Antibody Fv design against Topors

The target was the E3 ubiquitin-protein ligase Topors from Percomorphaceae.

Target sequence: MSAIKVALQHSPKGGRHKTSKAMSAEVSPDSKCPICLDVFHNMSYLDRCLHKFCFRCILEWSKNKPECPLCKQPFRSIYHINSIYH

Starting Fv, numbered sequentially along each chain: VH: EVQLLESGGGVVQPGGSLRLSCAASGFTLSDSRANWVRQAPGRGLEWVSAIAGSGGSTYYADSVKGRFTISRDNSKNTLYLQMNSLRAEDTAVYYCAKRQVTDSSGGGYNLSEYWGQGTLVTVSS VL: DIVMTQSPLSLPVTPGEPASISCRSSQSVLSSDGALLLDWYLQKPGQSPQLLIYLASNRASGVPDRFSGSGSGTDFTLKISRVEAEDVGVYYCMQGFDDLFTFGQGTRLEIK

The two are predicted to dock like this:
């Protein structure tokens, strides 16, 4: 992760507007990581497009090409919700 | 060097049982979903079963539900498929497969999917 | 289950020609985040399947840029801009939208 910052993001009680979008209480039937096709593990989102991935998937992805796998928009930071997973 | 290696195939009579193994090396199997996919001779691919990385939720195709059980031993980095009440239509090459984000090249996307070479199960009537 | 339907099922091609394979799903494979959970695989003669395209349009690691994927909703296309001898095999589409994955029937690409 040489060029990418990883930041902890808490639950939405003090978060930014874009982080509160990711805090929907309802988990849809298609709540899965588009990279590994598994349920989200340590769900993370990108700093600009807010697309969601497993933390490990997007972390490994960022080592080669720091662009969103879905929209190709460059990203600099990965945010994830720490309090749910250790 | 990532590898998946299936074993445990063989010839069995209808109603019999077999346990397939898929040994993984070069990565951690429990990082994400792992799958069993089968291919009957001369036929197309059929997804059979999967186990989630976290939590270990299991999924089965309707054709095998209640007869097959997927499991994983993380200490051995090995995926299993216990196949009971085998039928002639279960005759196939069985593959294990897992998606992996890797540093494979400097010029492209870095997603791979690793497949074993398969193990043949023959259910003779 | 989501049914995946491919056409054509047999595709003879002269080397250097383009090739195009269609895949249609019985329901949308578009996630709420806008991901098209549609993959393409190639199984070369005597080999295990290999991932070619994921998320409808992204090439997997090591896949040549003559392979491209496109589509939306329920209709998807795999294109090979210039077929080479090494491209011979059976091509499958697969949906990963449902927990229960399903493959298309396969398209056999052959050199004529």

All structures and binding outcomes here were computed, and no affinity measurement backs them.

Candidate 1 combined VH L111Q, VL D39E and VL G96Q. VH L111 had grazed target I35, VL D39 had grazed target L37, and the VL G96 backbone had hydrogen-bonded to target K32. Predicted binding was far weaker than for the starting design, which remained the reference. No reliable complex emerged. Glutamine may have crowded the glycine site, although the swaps could not be separated.

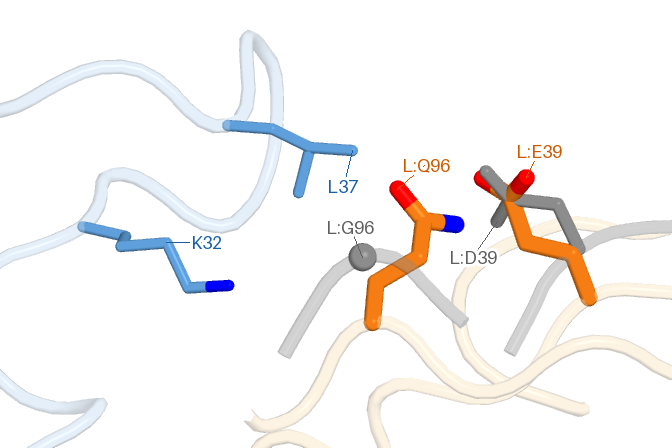
VL G96Q and VL D39E with target K32 and L37, with old side chains gray, new ones orange and target residues blue. Throughout, dashed lines are the polar contacts of just the one model drawn; the description keeps to bonds found in a majority of the models.

Candidate 2 carried VH A52S, VH R99Q and VL G96P. VH A52 had brushed target D38, VH R99 had rested against target C36 and L37, and VL G96 had bonded to target K32. The result was a large predicted loss, with no trustworthy placement. Glutamine has less reach than arginine, and proline restricts the backbone, so either could have disturbed these contacts.

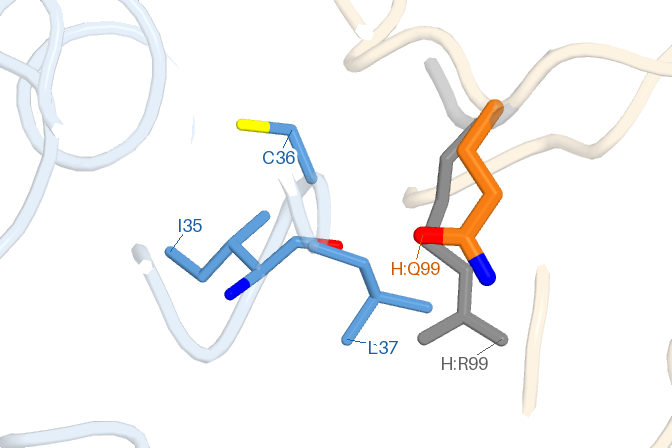
VH R99Q with target I35, C36 and L37.

Candidate 3 made the swaps VH S104L, VL Y54H and VL L55F. VH S104 had skimmed target N64, framework residue VL Y54 had lain against target W61, and VL L55 against target P34 and L70. It was far inferior by the score, and its binding mode was unresolved. A smaller, more polar ring beside a bulkier neighbor perhaps fitted this hydrophobic patch poorly.

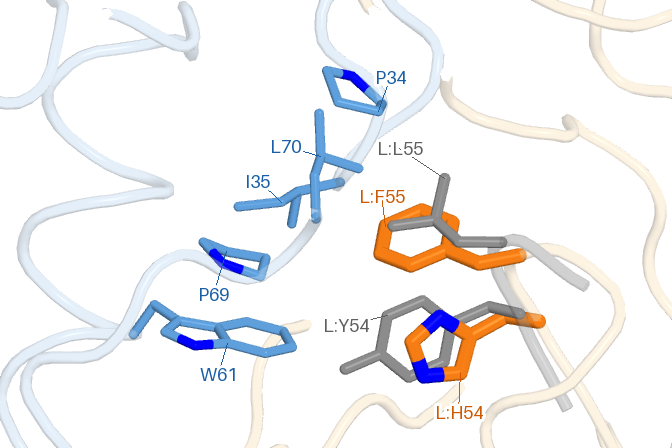
VL L55F and VL Y54H with target P34, I35, W61, P69 and L70.

Candidate 4 brought together VH A52S, VH S57K and VL S31N. VH A52 and VL S31 had only grazed target D38 and D30, respectively, and VH S57 had no stable contact. The set was predicted to be beneficial and became the reference. VH K57 reached target V39, VH S52 still brushed D38, and VL N31 brushed target K32. VL L37 gained contact with target L37, while VH S54 lost its bond to target H41 and VL L55 lost target L70. The added nonpolar contact may have helped, but no swap could be credited alone.

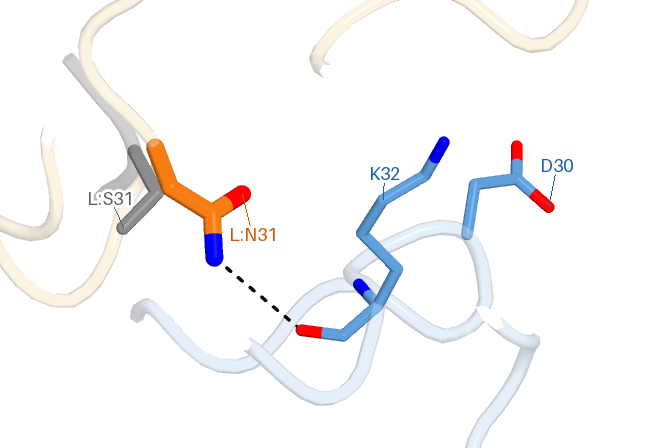
VL S31N with target D30 and K32.

Candidate 5 paired VH D31E with VL F101M. VH D31 had leaned on target R56, and VL F101 on target L37. The pair was expected to reduce affinity and was dropped. VH E31 formed a salt bridge with R56 and the VH S54 bond to target H41 returned, but VL M101 hardly reached target L37, and VL L37 lost it too. Thinner cover over that leucine probably outweighed the polar gains.

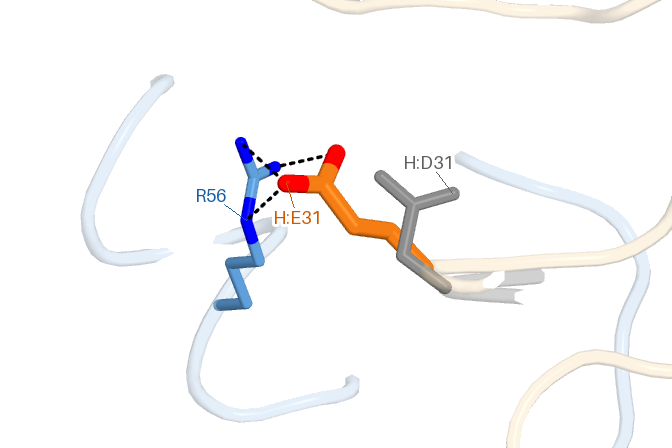
VH D31E with target R56.

Candidate 6 introduced VH S52N, V101D and N110V. VH S52 had grazed target D38, VH V101 had sat against target E60 and W61, and VH N110 had contacted target W61 and N64, bonding to the W61 backbone. Predicted binding fell sharply, and no dependable complex was obtained. Aspartate near E60 would invite repulsion, and valine cannot supply a side-chain hydrogen bond.

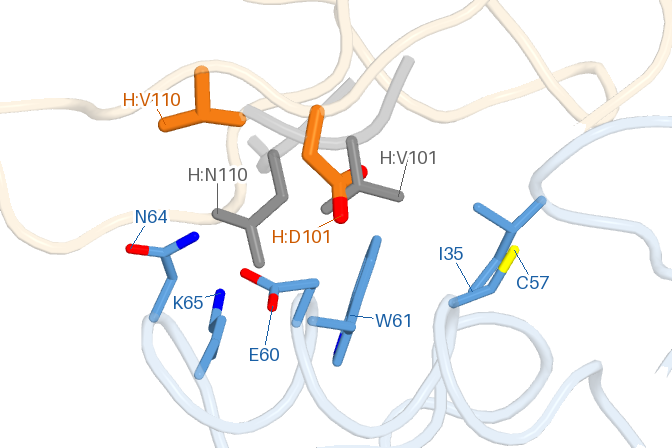
VH V101D and VH N110V with target I35, C57, E60, W61, N64 and K65.

Candidate 7 tested VH R33F and VH Y109R. VH R33 had lain against target D38 with a backbone hydrogen bond, close to the like charge of target K32; VH Y109 had no persistent partner. It was inferior to the reference by the score. VH F33 kept the D38 contact without the bond, and VH R109 found no partner. VH S52 and S54 gained bonds to target D38 and H41, but VH S32 lost target C36 and VL L37 lost target L37. Removing the like-charge pair apparently did not repay those losses.

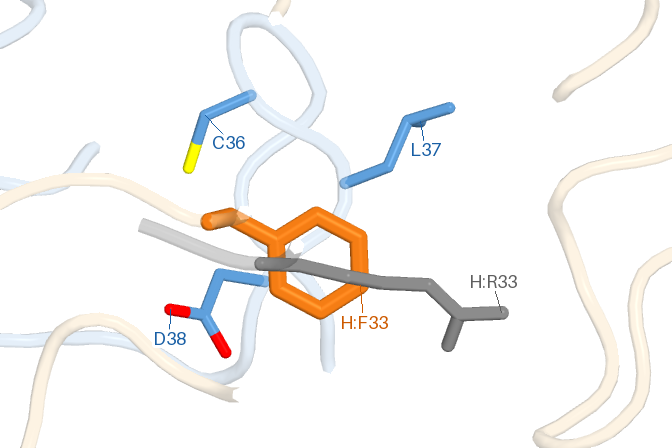
VH R33F with target C36, L37 and D38.

Candidate 8 joined VH N110W to VL L55Y. VH N110 had bonded to the target W61 backbone and touched target N64, while VL L55 had met target P34. The swaps were predicted to be strongly deleterious, leaving the Fv without a credible position. Both added large rings, possibly more than these sites could hold.

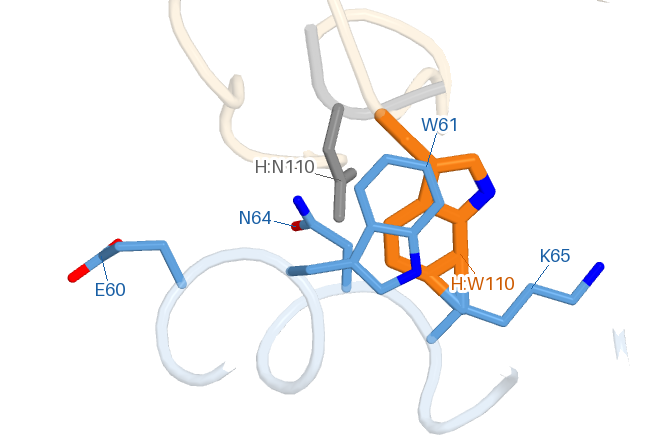
VH N110W with target E60, W61, N64 and K65.

Candidate 9 contained VH S52M and VH R99Y. VH S52 had brushed target D38, and VH R99 had bonded to the target I35 backbone while lying along C36 and L37. A large predicted loss followed, with no reliable pose. Like glutamine earlier, tyrosine may have been unable to reproduce arginine's flexible reach, though neither was tested alone.

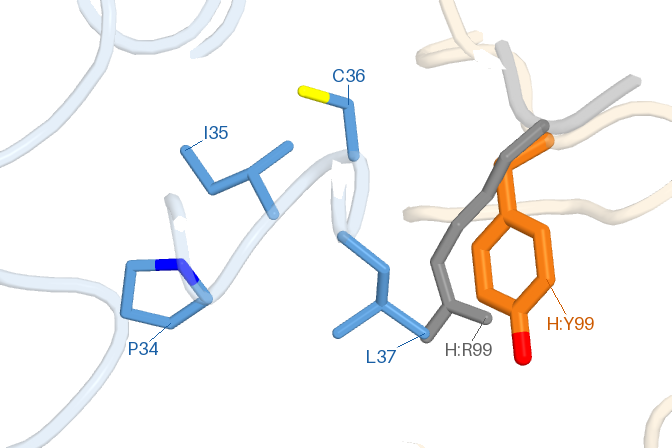
VH R99Y with target P34, I35, C36 and L37.

Candidate 10 used VH S52E and VL F97Y, whose original residues had made only glancing contact with target D38 and K32, respectively. Predicted binding was weaker. VL Y97 met target P29 and made a backbone bond to K32, and other gains included a salt bridge from VL D33 to target K52. However, VH E52, while touching target V39, put a negative charge beside D38, and VL L37 lost target L37. Repulsion was a plausible cause.

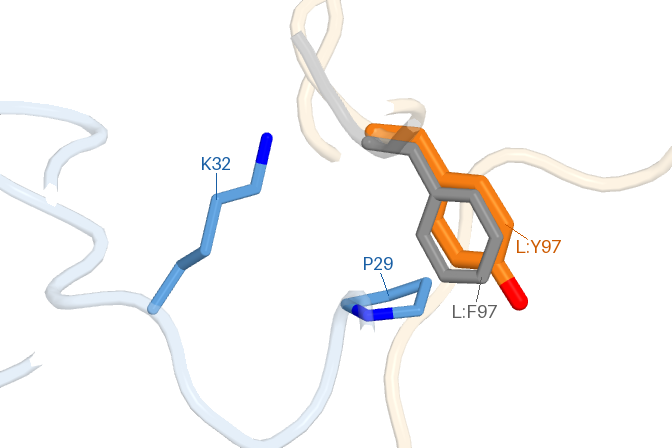
VL F97Y with target P29 and K32.

Candidate 11 carried VL L37F and VL D99S. VL L37 had rested on target P34 and L37, and VL D99 had grazed target K32. The pair was expected to enhance affinity and became the new reference. VL F37 spanned target K32, P34 and L37, while VL S99 bonded to the backbone of target A25 and V27. VL N31 also gained target P29, and VL S32 bonded to target D30. The broader ring and small hydroxyl likely seated this target loop better, though their shares were unknown.

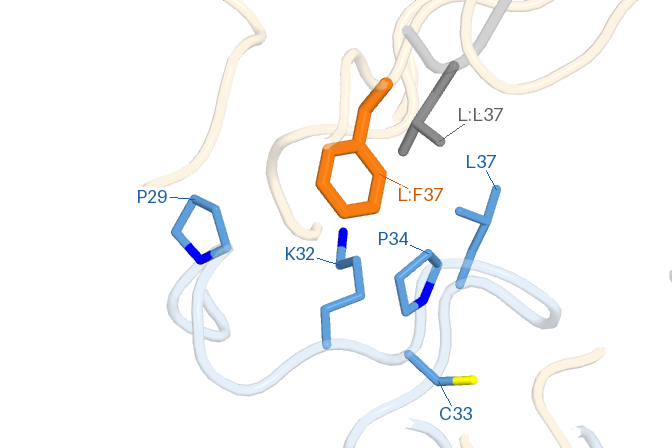
VL L37F with target P29, K32, C33, P34 and L37.

Candidate 12 combined VL S32F and VL A35L. VL S32 had bonded to target D30 through both backbone and side chain, and VL A35 had nestled against target P34 and L70. Predicted binding was much weaker, and no convincing complex formed. Phenylalanine removed the bonding hydroxyl, and leucine may have overfilled the alanine site.

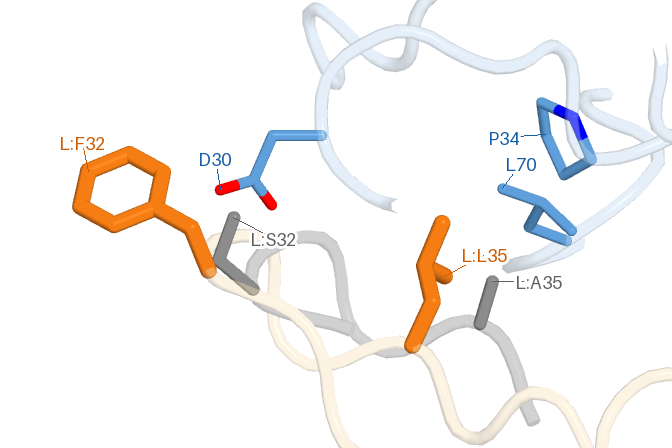
VL A35L and VL S32F with target D30, P34 and L70.

Candidate 13 made the swaps VH Y59F, VL F37G and VL F101M. VH Y59 had covered target A25 and V27, VL F37 had spanned target K32, P34 and L37, and VL F101 had also met that leucine. It was far inferior by the score and could not be placed reliably. Stripping both rings from target L37 seemed a likelier cause than losing the tyrosine hydroxyl.

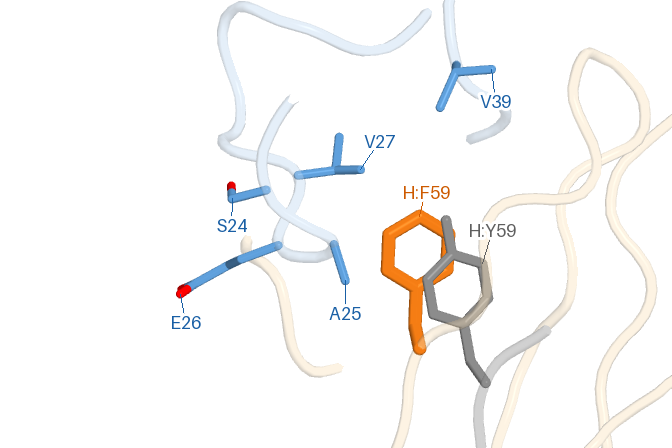
VH Y59F with target S24, A25, E26, V27 and V39.

Candidate 14 comprised VH S52R, VL F37M and VL F97Q. VH S52 had skimmed target D38, VL F37 had covered target K32, P34 and L37, and VL F97 had lain on target P29. The set was expected to reduce affinity greatly, and its pose was uncertain. Flat rings often suit proline, so replacing both with flexible chains may have loosened the fit.

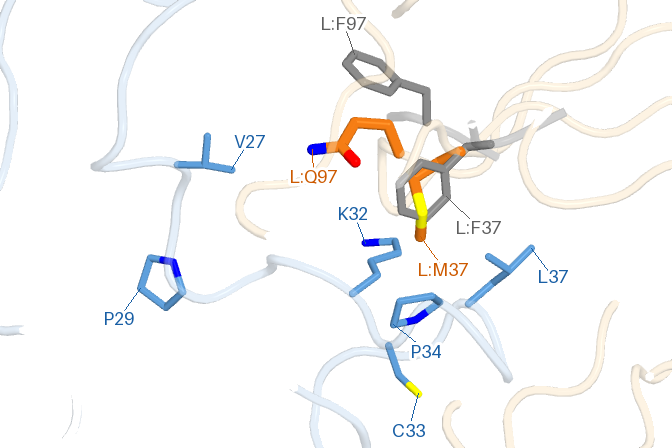
VL F37M and VL F97Q with target V27, P29, K32, C33, P34 and L37.

Candidate 15 paired VH S112Q with VL F97Y. VH S112 had no lasting contact, and VL F97 had rested on target P29. The pair was predicted to be neutral, and the reference stayed. VH Q112 remained unengaged and VL Y97 kept P29. This tolerance of tyrosine pointed toward VH S52E as the liability in candidate 10, although the backgrounds differed.

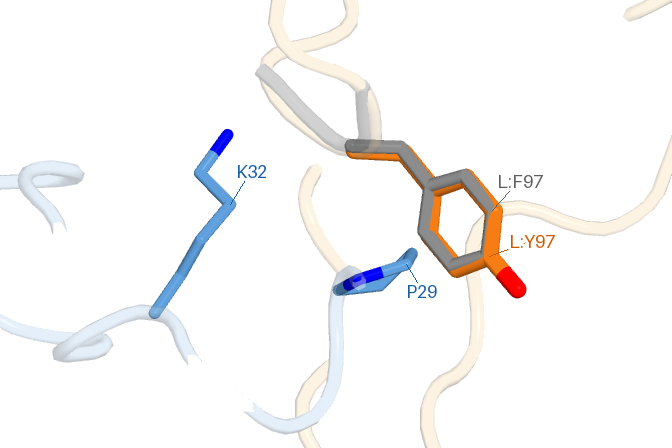
VL F97Y with target P29 and K32.

Candidate 16 introduced VH T102I and VL L55V. VH T102 had made a backbone bond to target N64, and VL L55 had contacted target P34. The outcome was a large predicted loss. VH I102 lacked the bond and only grazed target E60, while VL V55 kept P34 and VH L111 gained target I35. The lost bond may have mattered, but the contacts did not fully explain so large a drop.

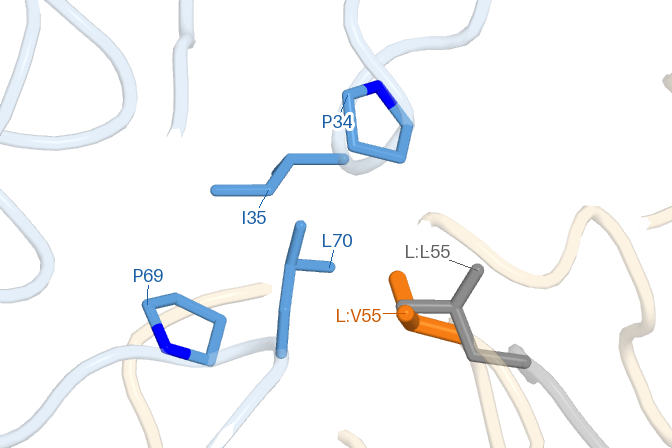
VL L55V with target P34, I35, P69 and L70.

Candidate 17 tested VH Y59M and VH D103S. VH Y59 had lain over target A25 and V27, and VH D103 had brushed target N64. Predicted binding was essentially unchanged, so neither swap was kept. VH M59 had no stable contact, but VH S103 bonded to target E60 and touched K63. VH K57 gained a salt bridge to target E26, and VH S54 met target H41. Gains and losses may have cancelled.

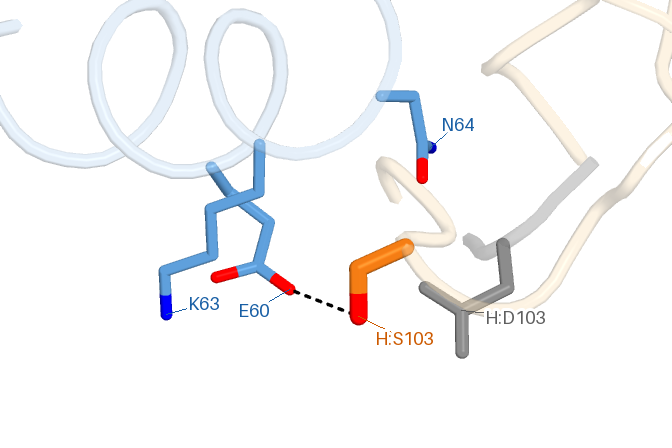
VH D103S with target E60, K63 and N64.

The best design was candidate 11, carrying VH A52S and S57K with VL S31N, L37F and D99S. Its predicted binding was far stronger than that of the start, and its modelled interface was moderately confident.

Final sequence: VH: EVQLLESGGGVVQPGGSLRLSCAASGFTLSDSRANWVRQAPGRGLEWVSAISGSGGKTYYADSVKGRFTISRDNSKNTLYLQMNSLRAEDTAVYYCAKRQVTDSSGGGYNLSEYWGQGTLVTVSS VL: DIVMTQSPLSLPVTPGEPASISCRSSQSVLNSDGALFLDWYLQKPGQSPQLLIYLASNRASGVPDRFSGSGSGTDFTLKISRVEAEDVGVYYCMQGFDSLFTFGQGTRLEIK

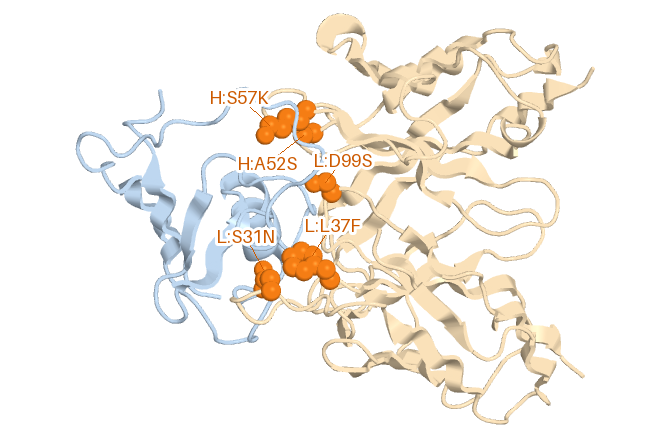
The whole final complex, with the target pale blue, the binder pale orange and side chains that differ from the start as orange spheres.

The predictions favored aromatic cover over the target's P29–L37 loop: VL F37 across K32, P34 and L37, VL F101 on L37, and phenylalanine or tyrosine at VL 97 on P29. Small polar residues suited the edge, with VL N31 at target P29, VL S32 at target D30 and VL S99 at the target A25 and V27 backbone. The favored design also kept VL G96 at target K32, VL A35 and L55 at target P34, VH R99 along target C36 and L37, and VH R33 at target D38. On the target helix, VH D31 paired with R56, VH V101 and VL Y54 met W61, and VH T102 bonded to N64.

The predictions disfavored acidic side chains near target D38 or E60, loss of the rings around target L37, and added bulk at VL 32, 35, 55 and 96. They also favored leaving VH N110 in place and keeping VH 52 small. Because every candidate changed several residues, these preferences remained inferences about individual positions.